The target was the exodeoxyribonuclease 7 small subunit from Paracoccus zeaxanthinifaciens: MSDIQTLSFEEAMRELEATVGKLETGEATLEDSIALYERGAALRAHCETRLREAEERVEKITLAANGQPSGTEPAEGL

The starting design was an 85-residue minibinder: NASDYLILLRLLIPLWSDIRRLLSMARKIIKKAAKPKEKGKKKLAVDEAEIAEALSLVQRVGKKAKKAIKKIVRKIEEEEEEEED

The site ran along the target's helices, mixing hydrophobic side chains with charged ones. The binder's first helix lay against target Leu30, Tyr37, Arg44, Leu51 and Glu55, while its second covered target Phe9, Met13, Glu17 and Glu24. Nothing was measured experimentally; all structures and binding effects were computed. Each design was made from, and compared with, the best so far, called the reference.

## Design 1

Changing binder methionine 25 to arginine, leucine 44 to valine and alanine 68 to glutamate was expected to hurt badly. No reliable complex emerged. Met25 had touched target Leu51 and Arg52, and Ala68 target Glu24, so both new charges may have met repulsion.

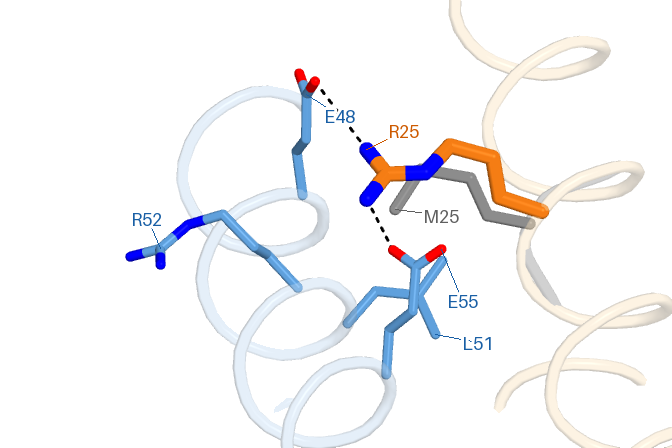
Methionine 25 to arginine near target Glu48, Leu51 and Arg52, with the old side chain gray, the new orange and target residues blue. These views use one predicted model apiece and draw its polar contacts as dashes; a bond that most other predictions lack is treated as absent in the text.

## Design 2

Binder leucine 12 to methionine and aspartate 47 to isoleucine were expected to help. Met12 kept the contact with target Leu23. Whereas Asp47 had lacked a steady partner, Ile47 rested against target Arg57 and Val58, and binder Lys43 and Leu44 settled against target Ile61. Extra hydrophobic burial was a plausible explanation, though neither change was tested alone. This became the reference.

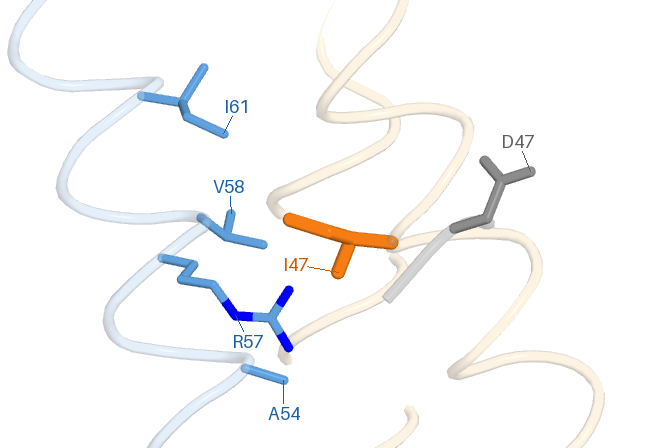
Aspartate 47 to isoleucine near target Arg57, Val58 and Ile61, with the old binder overlaid.

## Design 3

Binder alanine 26 to tyrosine, isoleucine 29 to leucine, lysine 32 to glycine and alanine 68 to arginine were expected to hurt severely. The binder could not be placed with confidence. Glycine removed the charge that had paired with target Glu55 and Glu59, and larger residues at the alanine sites may have crowded target Leu51 and Glu24.

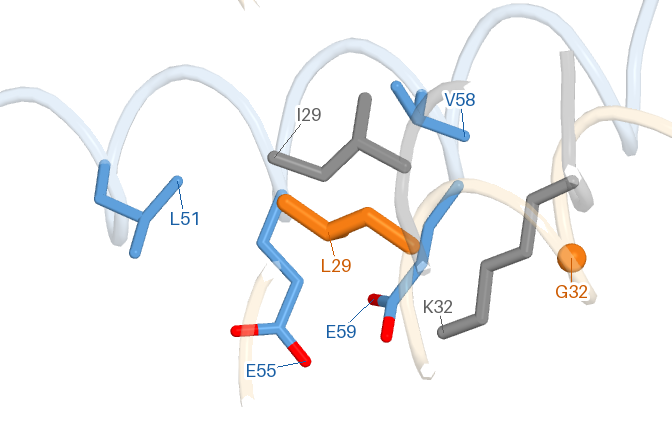
Isoleucine 29 to leucine and lysine 32 to glycine near target Leu51, Glu55 and Glu59.

## Design 4

Returning binder methionine 12 to leucine, with methionine 25 to tyrosine and valine 58 to isoleucine, was expected to help. Tyr25 kept methionine's contacts with target Glu48, Leu51 and Arg52 and added a hydrogen bond to Glu55. A ring tipped with a hydroxyl seemed suited to this partly oily, partly charged patch. Leu12 still met target Leu23, and Ile58 target Phe9 and Met13. All three changes were carried forward.

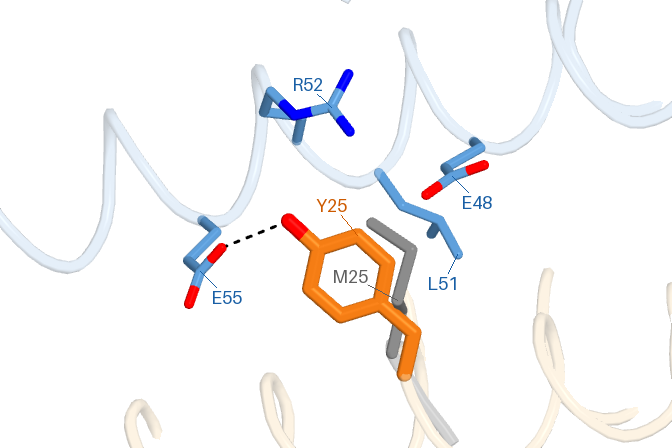
Methionine 25 to tyrosine among target Glu48, Leu51, Arg52 and Glu55.

## Design 5

Together, binder leucine 12 to phenylalanine, arginine 21 to glutamine and lysine 39 to tryptophan were expected to hurt greatly. Phe12 still touched target Leu23, Gln21 removed a positive charge near target Arg44, and Trp39 reached target Ala64 as well as Ala65. Those contacts did not explain the setback, although packing shifted along the first helix.

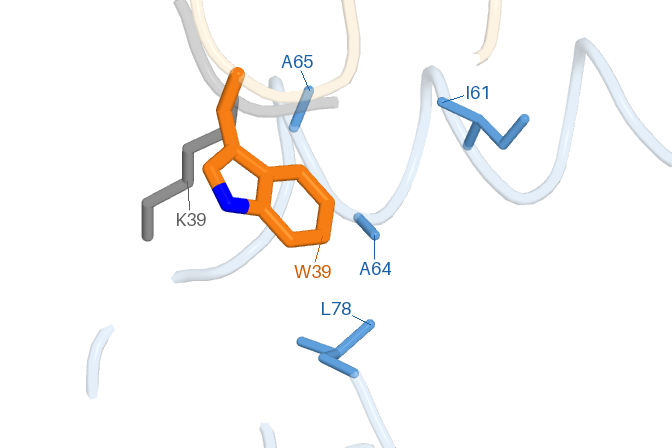
Lysine 39 to tryptophan near target Ile61, Ala64 and Ala65.

## Design 6

Binder leucines 11 and 12 to phenylalanine, glutamate 50 to methionine and arginine 60 to leucine were expected to do considerable harm. Salt bridges from Glu50 to target Arg57 and from Arg60 to target Glu17 disappeared. Both rings found contacts, but binder Leu15 and Ile19 left target Leu16, suggesting that the added bulk disturbed the helix's fit.

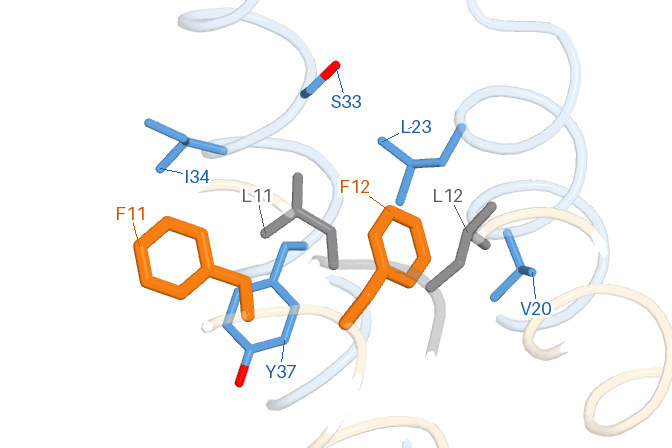
Leucines 11 and 12 to phenylalanine near target Leu23, Ile34 and Tyr37.

## Design 7

Changing binder leucine 11 to tyrosine, lysine 39 to arginine, isoleucine 51 to valine and leucine 57 to isoleucine was expected to hurt. Tyr11 traded target Ser33 for Ile34, Val51 traded target Ala54 for Leu51, and Ile57 traded target Glu10 for Glu17. Binder Leu15 also lost target Leu16 and Gly40, but no single cause stood out.

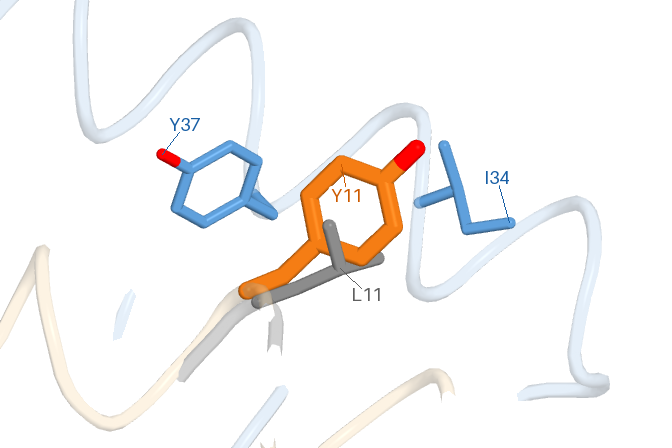
Leucine 11 to tyrosine beside target Ile34 and Tyr37, with the old binder overlaid.

## Design 8

Binder leucines 12 and 57 to arginine, with arginine 60 to glutamine, were expected to hurt sharply. The prediction gave no dependable arrangement. The leucines had covered target Leu23 and Met13, where burying a charge would probably be costly, and glutamine could not preserve the salt bridge to target Glu17.

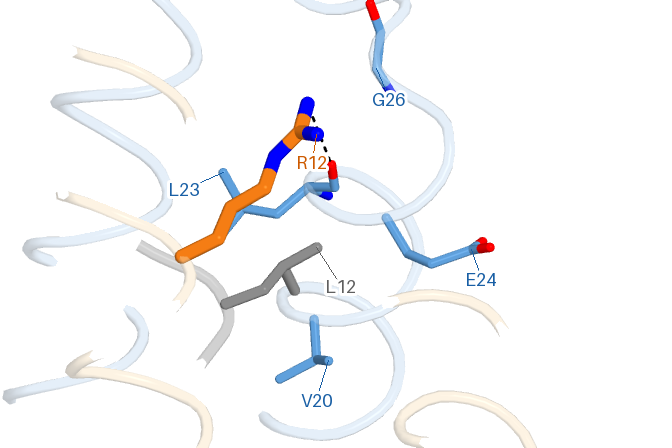
Leucine 12 to arginine near target Val20, Leu23 and Glu24.

## Design 9

Changing binder alanine 54 to isoleucine and valine 61 to arginine was expected to hurt a great deal. Where the binder sat became uncertain. Ala54 had faced target Phe9, and Val61 had nestled among target Met13, Leu16 and Glu17. These largely hydrophobic spots may have had little room for bulk or charge.

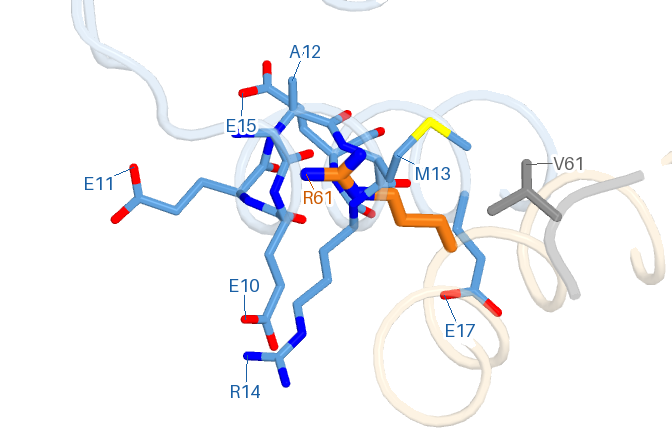
Valine 61 to arginine, overlaid on the earlier pose near target Met13, Arg14 and Glu17.

## Design 10

Binder leucine 22 to isoleucine, glutamate 50 to lysine and isoleucine 51 to glycine were expected to hurt markedly. Leu22 had spanned target Arg44, Cys47, Glu48 and Leu51; isoleucine, which branches closer to the backbone, reached only Arg44. Lys50 lost the bridge to target Arg57, while Gly51 gave up target Ala54 and may have loosened its own helix.

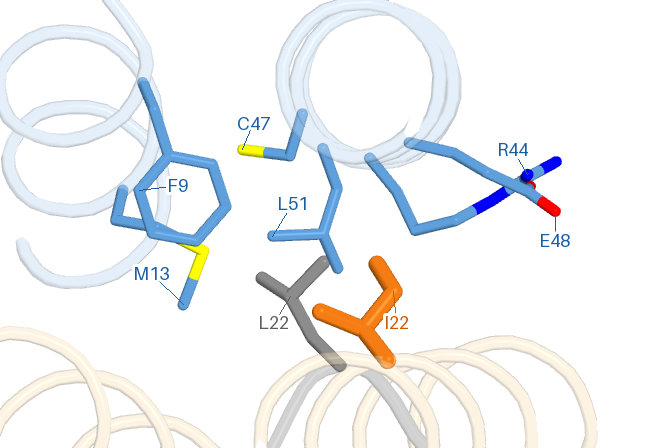
Leucine 22 to isoleucine among target Arg44, Cys47, Glu48 and Leu51.

## Design 11

With binder proline 14 to tyrosine, leucine 22 to aspartate and tyrosine 25 to isoleucine, the expected harm was large. The binder shifted, all three positions lost steady contact, and Lys32 parted from target Glu55. Aspartate was probably a poor substitute for a leucine that had sat beside the target's oily Leu51 and acidic Glu48.

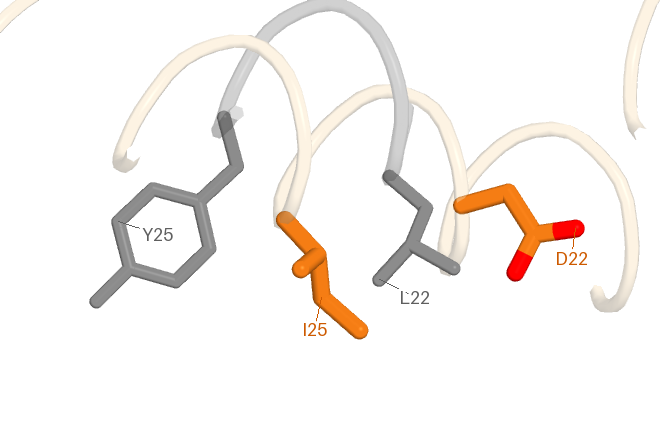
Leucine 22 to aspartate and tyrosine 25 to isoleucine, with the old binder overlaid and no target residue close enough to draw.

## Design 12

Binder aspartate 4 to asparagine, proline 14 to leucine, arginine 21 to glutamate and glutamate 84 to leucine were expected to help. Arg21 had held a like charge near target Arg44, whereas Glu21 formed a salt bridge with it. Leu14 touched target Tyr37 as proline had, but probably made a steadier helix. Positions 4 and 84 had no lasting contacts before or after. The credit could not be divided, and all four changes entered the reference.

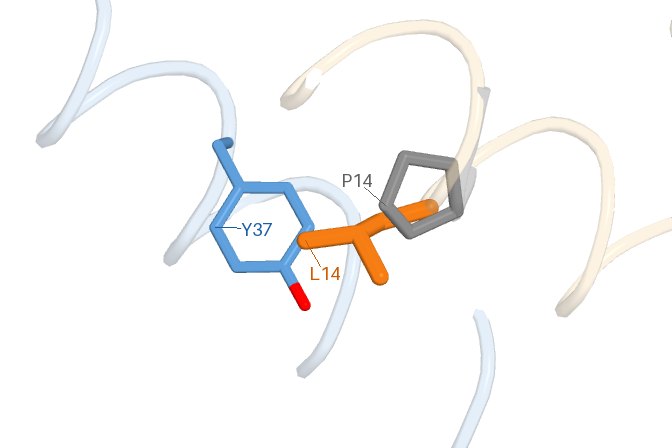
Proline 14 to leucine beside target Tyr37.

## Design 13

Changing binder isoleucine 7 to serine, tyrosine 25 to glutamate, lysine 28 to glutamate and isoleucine 47 to tryptophan was expected to hurt badly. Ser7 let go of target Leu30, and Glu28 lost the bridge to target Glu55. Glu25 replaced the ring's broad contacts with likely repulsion from target Glu48. Trp47 did find target Ala54, Arg57 and Ile61, apparently without compensating.

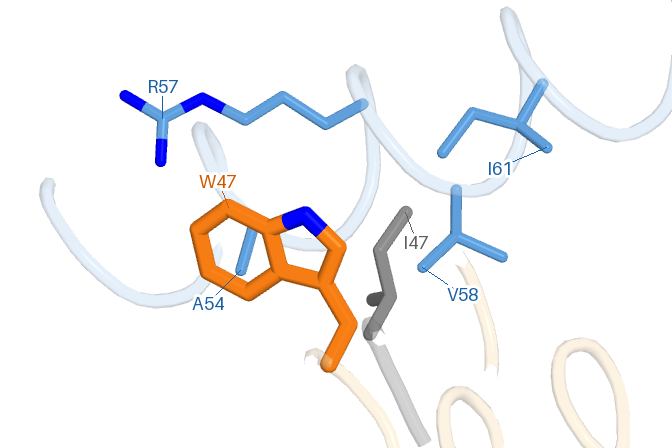
Isoleucine 47 to tryptophan among target Ala54, Arg57, Val58 and Ile61.

## Design 14

Binder leucine 8 to isoleucine, leucine 12 to methionine, aspartate 18 to tryptophan and isoleucine 58 to glycine were expected to hurt severely. Ile8 moved from target Leu23 to Ser33, and Trp18 touched target Arg44 without a salt bridge. Gly58 abandoned nearly all the packing against target Phe9 and Met13, plausibly leaving a hydrophobic gap.

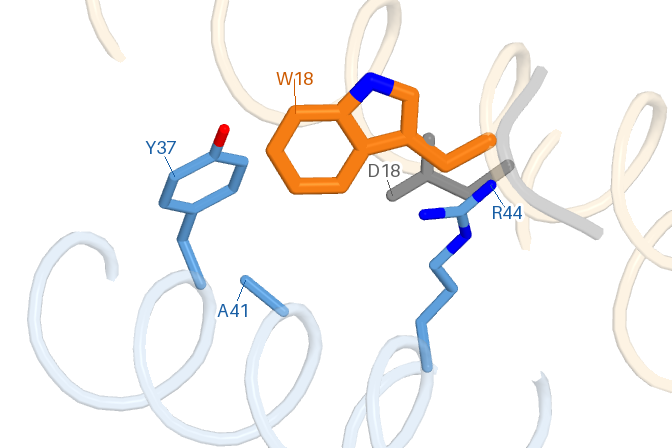
Aspartate 18 to tryptophan near target Tyr37, Ala41 and Arg44.

## Design 15

In combination, binder leucine 8 to phenylalanine, aspartate 18 to valine, lysine 71 to tyrosine and isoleucine 72 to threonine were expected to hurt greatly. Phe8 left target Leu23 for Gly26 and Ser33, and Val18 stayed against target Arg44 without the charge pairing. Tyr71 kept target Glu24, while Thr72 lost a marginal contact there. These shifts did not clearly account for so large a drop.

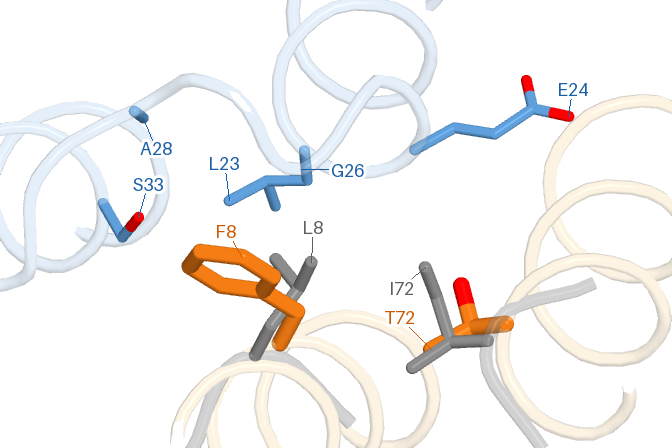
Leucine 8 to phenylalanine and isoleucine 72 to threonine near target Leu23, Glu24, Gly26 and Ser33.

## Design 16

Binder lysine 41 to asparagine and leucine 44 to isoleucine were expected to make little difference. Ile44 preserved the contacts with target Val58 and Ile61, and Asn41 only grazed the latter. The binder's loop released target Thr62 and Ala65, suggesting that those contacts mattered little. The reference stayed.

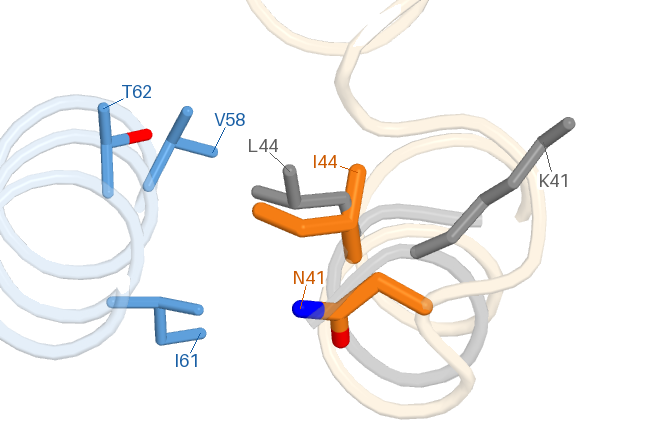
Leucine 44 to isoleucine and lysine 41 to asparagine near target Val58, Ile61 and Thr62.

## Design 17

Changing binder aspartate 18 to leucine, leucine 44 to isoleucine and lysine 75 to methionine was expected neither to help nor to hurt. Leu18 gave up the salt bridge but lay against target Tyr37, Ala41 and Arg44, with a backbone hydrogen bond to the last, perhaps an even trade. Ile44 kept target Ile61, and Met75 had no steady partner. The changes were not kept.

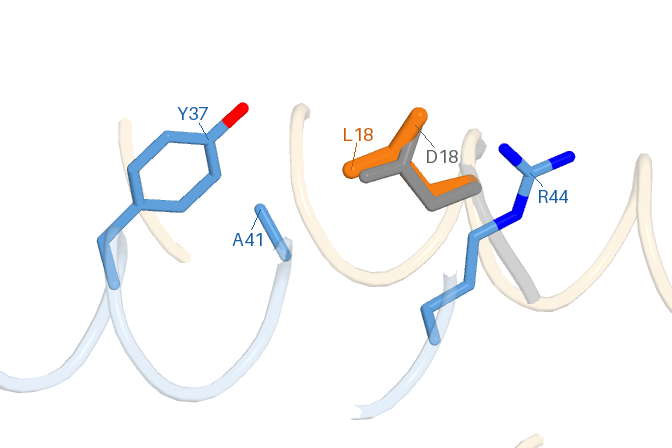
Aspartate 18 to leucine near target Tyr37, Ala41 and Arg44.

## Design 18

For binder tyrosine 5 to lysine, leucine 6 to isoleucine and glutamate 50 to alanine, the expected effect was neutral. Positions 5 and 6 remained off the interface. Ala50 lost the bridge to target Arg57, so that loss alone probably did not explain designs 6 and 10. The reference was unchanged.

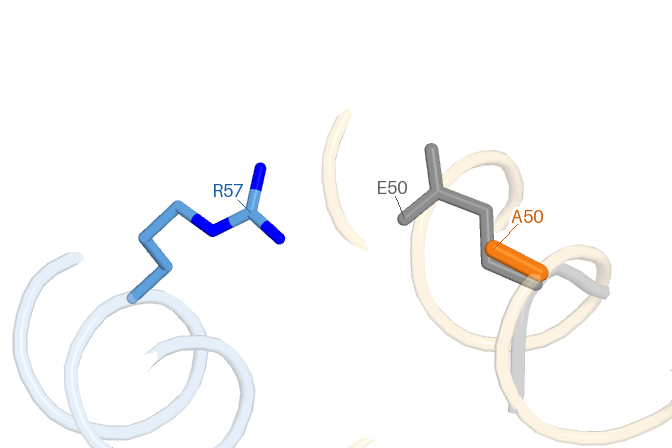
Glutamate 50 to alanine beside target Arg57.

## Design 19

Binder leucine 8 to tryptophan, aspartate 18 to tyrosine, glycine 40 to tryptophan and valine 61 to asparagine were expected to hurt heavily. No trustworthy complex resulted. Three new aromatic side chains may have crowded the interface, and polar Asn61 probably suited target Met13 and Leu16 less well than valine had.

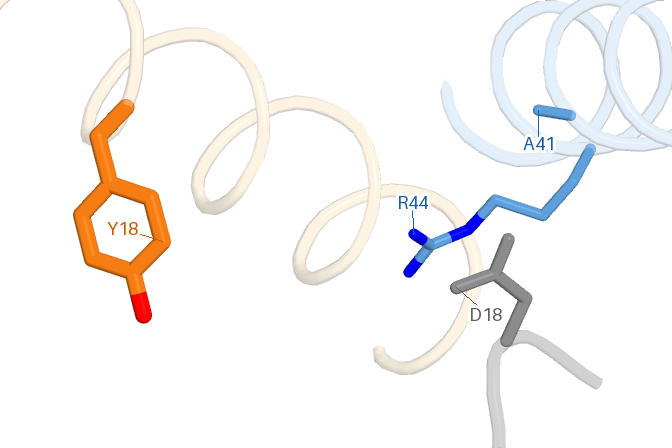
Aspartate 18 to tyrosine, overlaid on the earlier pose near target Ala41 and Arg44.

## What the predictions favored

Design 12 was the best overall, predicted to be far better than the start: NASNYLILLRLLILLWSDIRELLSYARKIIKKAAKPKEKGKKKLAVIEAEIAEALSLIQRVGKKAKKAIKKIVRKIEEEEEEELD

It carried Asn4, Leu14, Glu21, Tyr25, Ile47, Ile58 and Leu84.

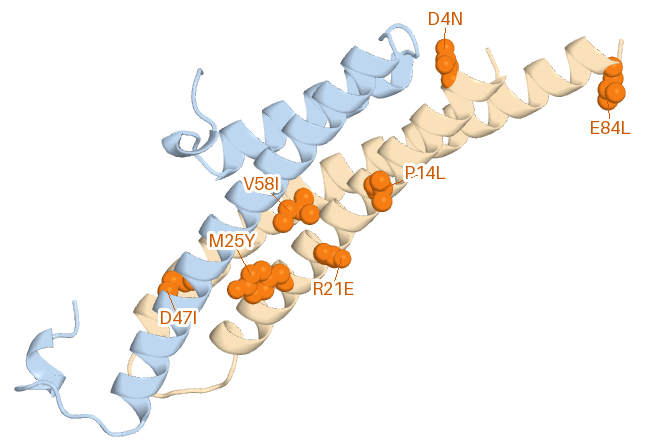
The final complex, with the target pale blue, the binder pale orange and changed side chains as orange spheres.

The predictions favored two binder helices lined with medium-sized hydrophobic side chains. On the first, Leu8 and Leu12 met target Leu23; Leu11, Leu14 and Leu15 met target Tyr37; and Leu22 met target Cys47. On the second, Ile47 covered target Val58, while Leu57, Ile58 and Val61 gathered around target Met13.

Around that core, they favored complementary polar groups: Glu21 facing target Arg44, Arg60 facing target Glu17, and Tyr25, Lys28 and Lys32 facing target Glu55. The binder tolerated leucine at 18, isoleucine at 44 and alanine at 50.

Because changes always came in groups, the warnings were inferences. The predictions argued against aromatic rings at binder positions 8, 11 and 12, charged or polar residues in the core, charges at 25, glycine at helical contacts, and larger replacements for Ala26, Ala54 and Ala68.